Biochemist: The target is a cold-shock protein from Bradyrhizobium: MKTGRIISYNNDRGFGWLRNSDGGPDLFVHVSEFPRGYDPVIGQNVSFEIEFDDRRGKTKAVGVRLI

The starting nanobody, numbered sequentially like the target, is: DVQLVESGGGLVQAGGSLRVSCAASGRLSSNRPIGWFRQAPGKEREFVAAINWGSGSTYYADSVKGRFTISRDSAKNTVYLQMNSLKPEDTAVYYCAAGNYWAEGWLDDPDVYVYWGQGTQVTVSS

Modelled complex:
């Protein structure tokens, strides 16, 4: 389980970026990974998991929960 | 919103040089990637170079490193791509694109760029 903060979000494209508290690279997140009904807010503290995106060949954040 | 207009494309002989420009309308905030992609007929859009609008940090595809230089002029709200030592394989439509956030490791992925220009044709003859 990782923690971090929403630092960027694009409503039209449905994706954003999380700042990882561990000091690692910022992580891509798709809107589908957020809780149902949540409208992303810059600065929200979250927990998440890191998963490899086979299609892009890159890592991403999944399973985002508000904390 | 940002609108992007490329210019400066044309026909050039192999070994030659050409500079393409990307004029932005609207405000470019700091920490935003402005990048160049290119697409040859029958191929997927390929990353060329990106610049962080605020810091001036740059990132290049291996295929153009040492030959192409990306730069910006904040007073003119414009990004340039200086292309030297051009090869026939550099022939493509060159697209300017802007993203919302400079994310290391993601600058070569067109999906993270949200604004796109219409493109300018660069043709390199042998």
């Amino acid at each position: 389980m990782k923690t971090g903060r929403i630092i960027s979000y694009n409503n039209d494209r449905g994706f954003g970026w999380l700042r990882n508290s561990d000091g690692g690279p910022d992580l891509f997140v798709h809107v589908s990974e957020f809780p149902r009904g949540y409208d992303p807010v810059i600065g929200q503290n979250v927990s998440f998991e890191i998963e490899f995106d086979d299609r892009r060949g890159k890592t991403k954040a999944v399973g985002v929960r508000l904390i | 919103d940002v609108q992007l207009v490329e210019s400066g494309g044309g026909l050039v002989q192999a070994g030659g040089s050409l500079r393409v420009s990307c004029a932005a309308s609207g405000r470019l905030s700091s920490n935003r990637p402005i990048g160049w992609f290119r697409q040859a007929p029958g191929k997927e859009r390929e990353f060329v170079a990106a610049i962080n609008w605020g810091s001036g940090s740059t990132y290049y595809a291996d295929s153009v490193k040492g030959r192409f230089t990306i730069s910006r002029d904040s007073a003119k709200n414009t990004v340039y791509l200086q292309m030297n030592s051009l090869k026939p394989e550099d022939t493509a439509v060159y697209y300017c694109a802007a993203g919302n956030y400079w994310a290391e490791g993601w600058l070569d992925d067109p999906d993270v760029y949200v604004y796109w220009g219409q493109g300018t044709q660069v043709t390199v003859s042998s």

Structural biologist: All the structures and outcomes we discuss are computed predictions, not measurements.

Biochemist: In the first trial, would Tyr101→His in the binder's CDR3 loop hurt binding?

Structural biologist: No, it's predicted to help. Tyrosine lies against the target's Ile7, Ser8, Trp17 and Asp26, and hydrogen-bonds to Arg19 and Asp26. Histidine keeps the first three contacts and the Asp26 bond, while binder Asp109 gains contact with target Lys58. The smaller ring may fit better, and it joins the template, our running best design.

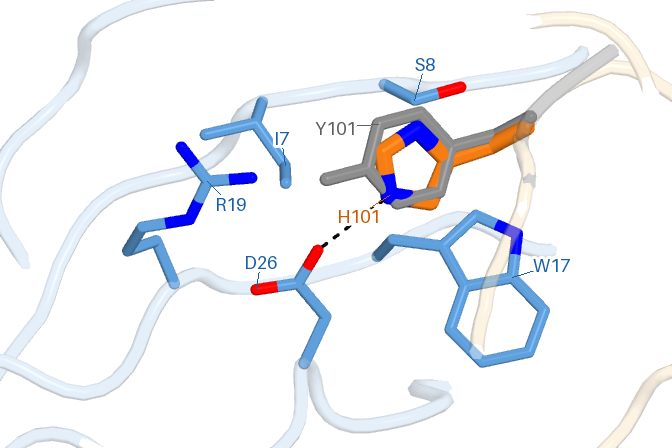
Tyr101→His, with the old side chain gray, the new one orange, and target Ile7, Ser8, Trp17, Arg19 and Asp26 blue. These views use one predicted model apiece and draw its polar contacts as dashes; the text goes by what most predictions agree on, which may be fewer bonds.

Biochemist: Is Val114→Tyr, further along CDR3, favourable or unfavourable?

Structural biologist: Unfavourable, by prediction. Valine rests against target Arg13. The tyrosine variant has no reliable modelled placement, so crowding by the ring is only a guess. Valine stays.

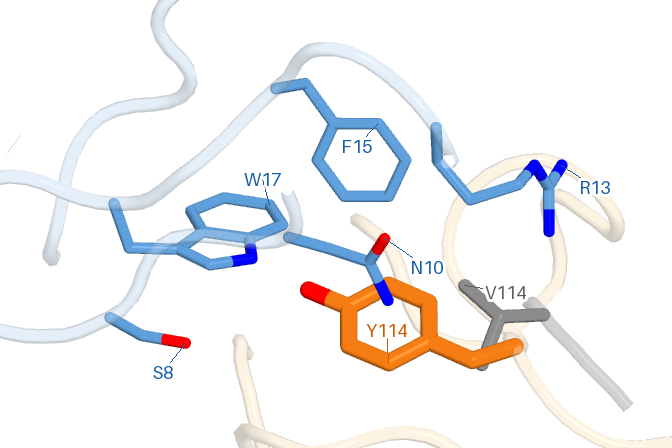
Val114→Tyr, with target Asn10, Arg13 and Phe15.

Biochemist: What would you anticipate from Gly105→Glu with Tyr113→Trp, both in CDR3?

Structural biologist: A predicted improvement, and both enter the template. The backbone hydrogen bonds persist, from binder position 105 to target Lys58 and from 113 to target Arg13. Glutamate adds contact with target Pro25, but neither replacement can be credited alone.

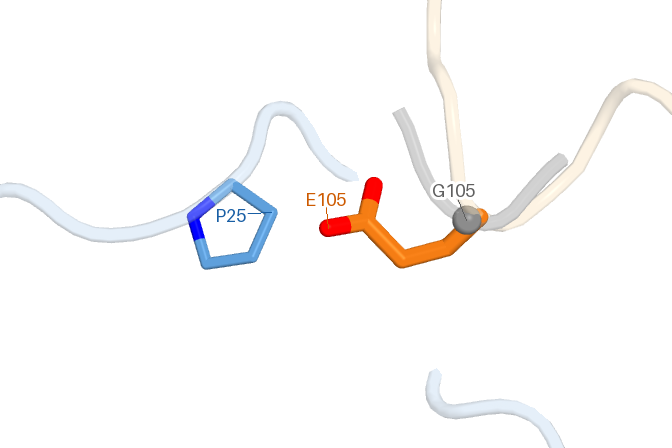
Gly105→Glu, with target Pro25.

Biochemist: Would Trp106→Ser tighten or loosen the grip?

Structural biologist: Loosen it greatly, the prediction says. This CDR3 tryptophan touches the target's aromatic Trp17 and Phe28, plus Arg56 and Lys58. Serine presumably cannot cover so broad a surface, though its variant's structure is uncertain. The template keeps tryptophan.

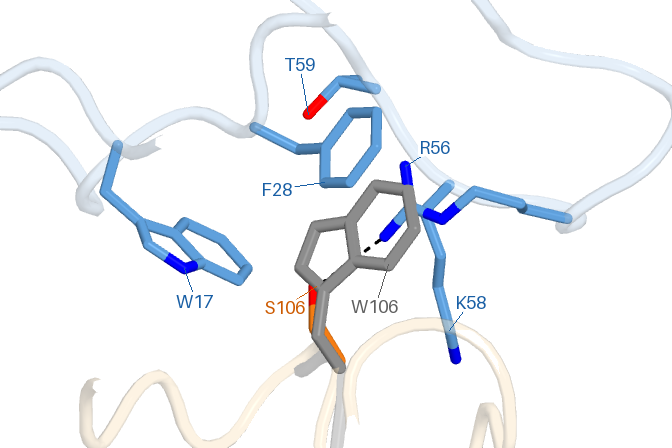
Trp106→Ser, with target Trp17, Phe28, Arg56 and Lys58.

Biochemist: Suppose CDR3 takes Asn100→Leu and His101→Tyr. What happens to binding?

Structural biologist: It's expected to decrease, so neither is kept. Leucine retains asparagine's contact with target Asn10 and adds Phe15. Tyrosine regains its bond to target Arg19, while binder Glu105 leaves target Pro25. Undoing the earlier histidine gain may explain the decline, but leucine's own effect is unknown.

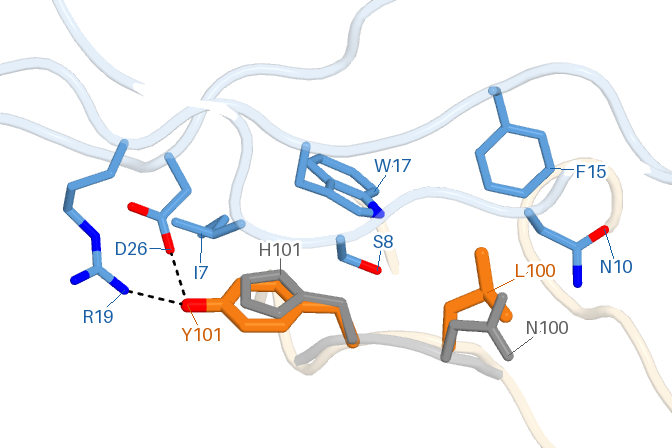
Asn100→Leu and His101→Tyr, with target Asn10, Phe15, Trp17, Arg19 and Asp26.

Biochemist: Would Trp106→Tyr hurt how the binder sticks?

Structural biologist: Yes, it's predicted to hurt badly. Tyrosine still meets target Trp17, Phe28 and Lys58 and adds a hydrogen bond to Thr59's backbone, but loses Arg56. Binder Asp111 also loses its salt bridge to that arginine, and binder Val112 leaves target Phe15. Tryptophan stays; its larger ring may organize this whole patch.

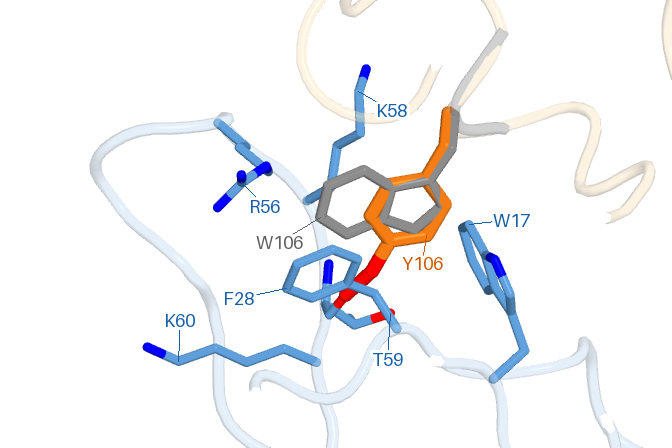
Trp106→Tyr, with target Trp17, Phe28, Arg56, Lys58 and Thr59.

Biochemist: Is Asp108→Trp with Val114→Leu favourable or unfavourable?

Structural biologist: Strongly unfavourable, as computed, so the template stands. In CDR3, Asp108 forms a salt bridge with target Lys58, and Val114 touches target Arg13. The new contacts can't be assigned reliably. Losing the charge pair is a plausible cost, although leucine may contribute.

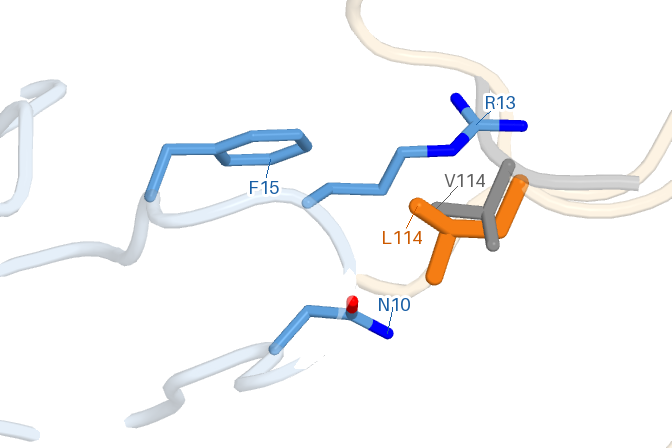
Val114→Leu, with target Asn10, Arg13 and Phe15.

Biochemist: What outcome would you expect from Val112→Tyr with Val114→Glu?

Structural biologist: A steep predicted decline, so both valines remain. CDR3's Val112 nestles against target Phe15, Trp17 and Phe28, where tyrosine may be too bulky. Glutamate at 114 could in principle pair with valine's partner, target Arg13, but no trustworthy structure emerges to show what either replacement does.

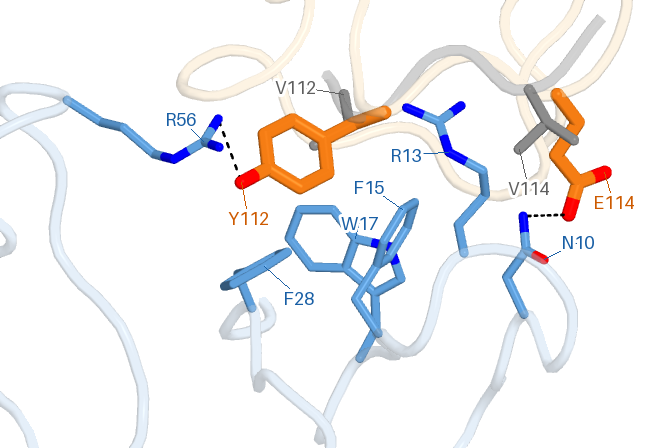
Val112→Tyr and Val114→Glu, with target Arg13, Phe15, Trp17 and Phe28.

Biochemist: Would Arg32→Gln, in CDR1, with Val112→Ile tighten or loosen the hold?

Structural biologist: Tighten it, by prediction, and both join the template. Binder position 32 makes no lasting target contact before or after. Isoleucine, one carbon larger than valine, keeps target Trp17 and Phe28 but drops Phe15. These contacts don't explain the gain or tell us which replacement supplies it.

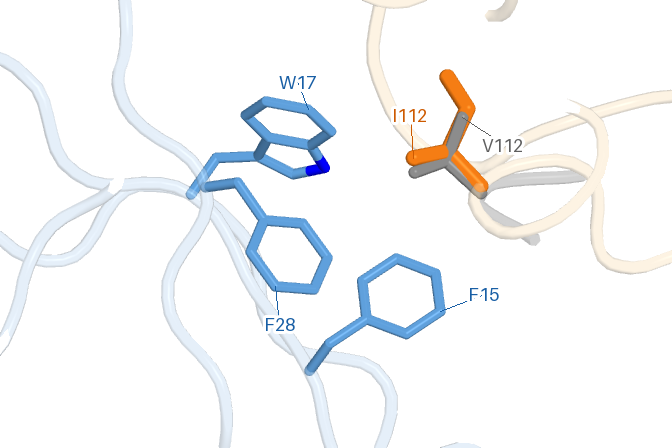
Val112→Ile, with target Phe15, Trp17 and Phe28.

Biochemist: Say His101→Tyr and Trp106→Tyr go in together. What happens?

Structural biologist: Predicted binding falls sharply, and neither is retained. Both template rings touch target Trp17, with histidine also bonding to target Asp26. The variant's arrangement is uncertain, but each tyrosine is also the poorer choice when compared singly.

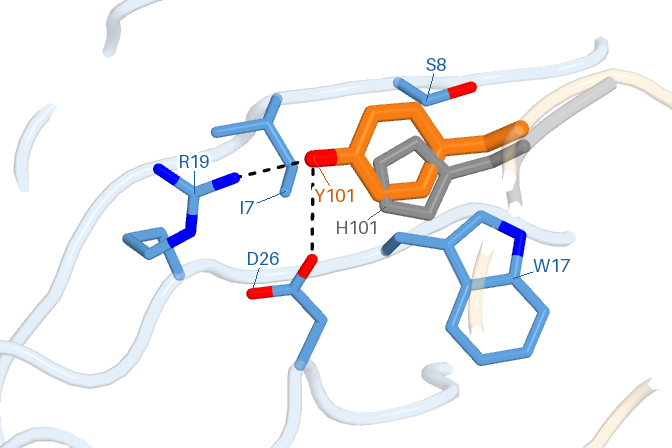
His101→Tyr, with target Ile7, Ser8, Trp17, Arg19 and Asp26.

Biochemist: Would His101→Gly with Ile112→Tyr hurt binding?

Structural biologist: Yes, a large loss is predicted, so the template is unchanged. Glycine only grazes target Trp17 and Asp26, giving up histidine's packing and hydrogen bond. Tyrosine keeps target Phe28, trades Trp17 for Phe15 and bonds to Arg56, which loses its salt bridge with binder Asp111. Binder Asn31 gains contacts with target Arg19 and Asp26, apparently too little compensation. Either replacement could be responsible.

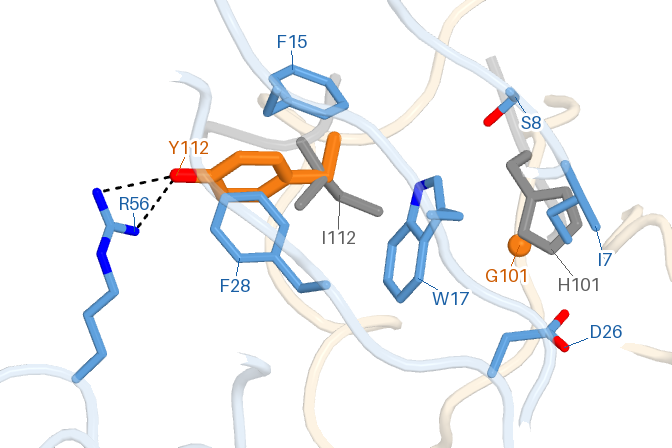
His101→Gly and Ile112→Tyr, with target Phe15, Trp17, Asp26, Phe28 and Arg56.

Biochemist: On this template, is Trp106→Tyr alone favourable or unfavourable?

Structural biologist: Again very unfavourable in the prediction, so tryptophan remains. Tyrosine once more exchanges contact with target Arg56 for a bond to target Thr59's backbone. This time binder Asp111 keeps its salt bridge, suggesting that the reduced ring coverage is costly in itself.

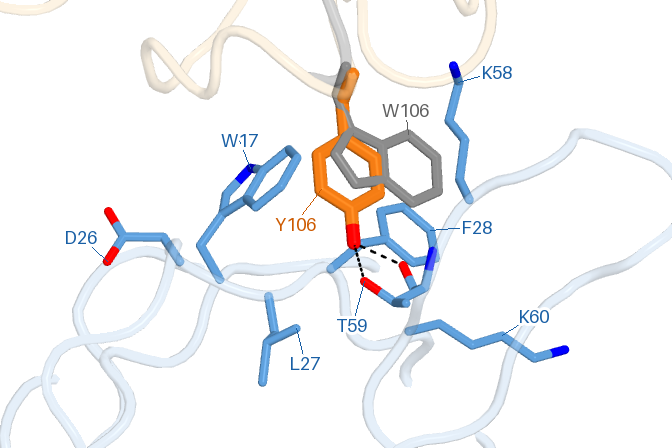
Trp106→Tyr, with target Trp17, Phe28, Lys58 and Thr59.

Biochemist: What would you anticipate from Asn100→Asp?

Structural biologist: An improvement in predicted binding, and the template takes it. Both side chains touch and hydrogen-bond to target Asn10, so the contacts offer no explanation. Perhaps a negative charge with no added length suits a site that includes target Arg13.

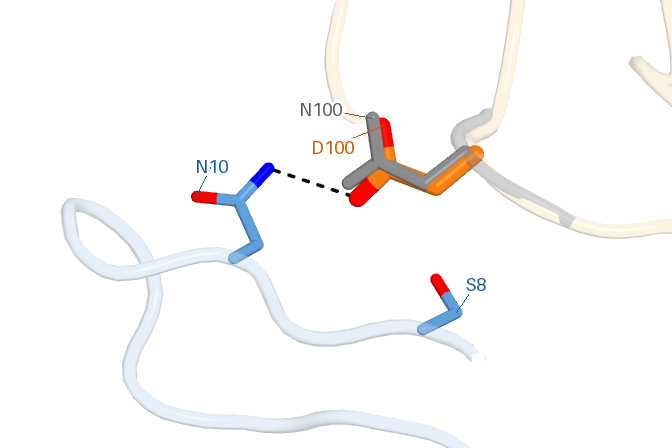
Asn100→Asp, with target Ser8 and Asn10.

Biochemist: Would Asp111→Leu with Val114→Trp, both in CDR3, tighten or loosen the grip?

Structural biologist: Loosen it, as modelled, so neither carries forward. Leucine keeps the backbone bond to target Arg13 and adds target Phe28, but touches target Arg56 without aspartate's salt bridge. Tryptophan reaches target Asn10 as well as Arg13. Meanwhile, binder Ile112 loses its packing against Phe28, and binder Asp100 against Asn10. The new contacts may merely displace existing ones, though the two effects can't be separated.

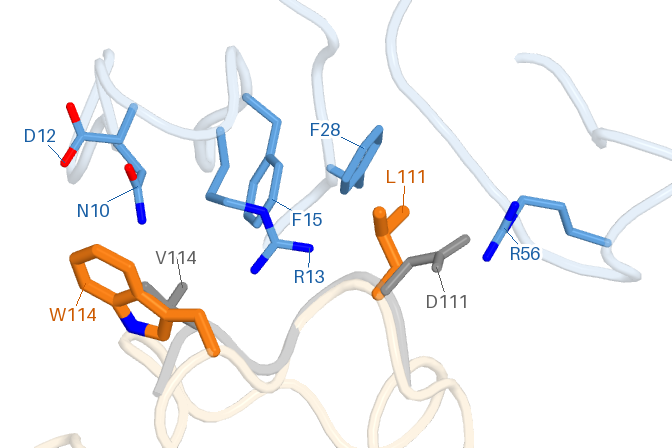
Asp111→Leu and Val114→Trp, with target Asn10, Arg13, Phe28 and Arg56.

Biochemist: If Asp100→Glu is introduced, what happens to binding?

Structural biologist: It's predicted to decrease, so aspartate stays. Glutamate preserves the charge and the contacts with target Asn10. However, binder Val114 loses target Arg13, and binder Glu105 shifts from target Pro25 to Lys58 and Thr59. The extra carbon may nudge the loop out of position.

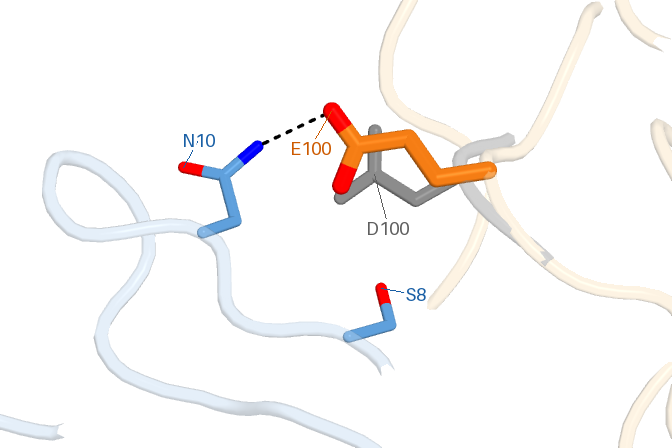
Asp100→Glu, with target Ser8 and Asn10.

Biochemist: Would His101→Met hurt how the binder sticks?

Structural biologist: Yes, it's expected to, and histidine is kept. Methionine lies against target Ile7, Ser8 and Trp17 but loses the contact and hydrogen bond with Asp26. Binder Asp100 also loses packing against target Asn10, and binder Glu105 shifts as before. Since tyrosine bonds to Asp26 too yet fares worse, I infer that histidine's compact shape matters alongside its polarity.

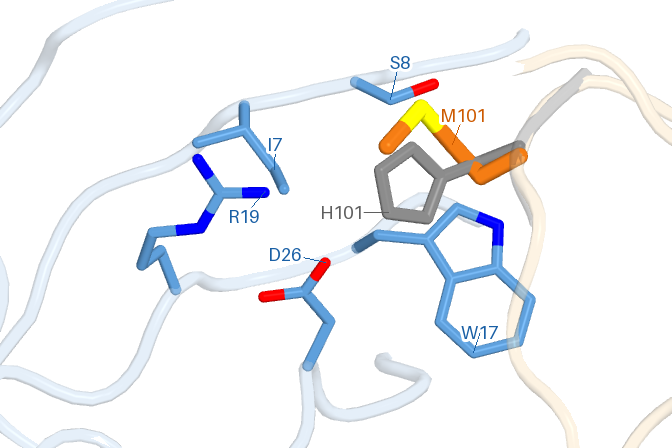
His101→Met, with target Ile7, Ser8, Trp17 and Asp26.

Biochemist: Which design is best overall?

Structural biologist: The one carrying Arg32→Gln, Asn100→Asp, Tyr101→His, Gly105→Glu, Val112→Ile and Tyr113→Trp. It has a confidently modelled interface and is predicted to bind far better than the starting nanobody.

Its sequence is: DVQLVESGGGLVQAGGSLRVSCAASGRLSSNQPIGWFRQAPGKEREFVAAINWGSGSTYYADSVKGRFTISRDSAKNTVYLQMNSLKPEDTAVYYCAAGDHWAEEWLDDPDIWVYWGQGTQVTVSS

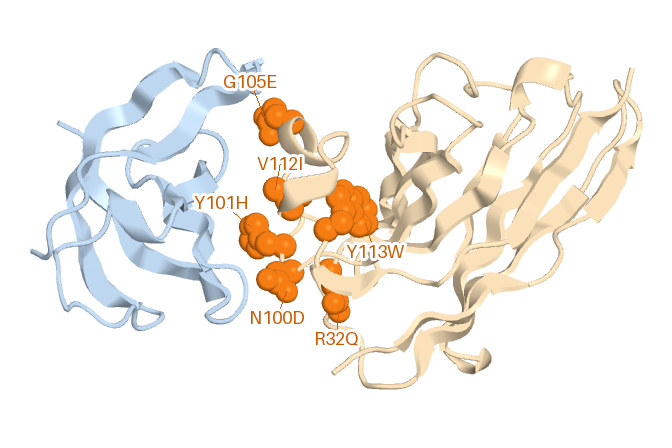
The whole final complex, with the target pale blue, the binder pale orange and side chains that differ from the start as orange spheres.

Biochemist: So what does this target want from a binder?

Structural biologist: The predictions favour a CDR3 that covers the aromatic residues on the target's strands and meets nearby basic residues with acids. Binder Trp106 and a modest aliphatic side chain such as Ile112 cover target Trp17 and Phe28, with binder Ala103 also against Trp17. Binder His101 supplies a compact ring that bonds to target Asp26, and a short acid at 100 meets target Asn10.

Around these, binder Asp108 pairs with target Lys58, and binder Asp109 and Asp111 with target Arg56. Binder Glu105 and Trp113 hydrogen-bond through the backbone and are supported only as a pair, while the small Val114 rests on target Arg13.

The predictions argue against serine or tyrosine at binder position 106 above all, and also against tyrosine or methionine at 101, glutamate at 100 and tyrosine at 114. Tyrosine at 112 and removing the acids at 108 or 111 look risky too, though that evidence comes only from paired replacements.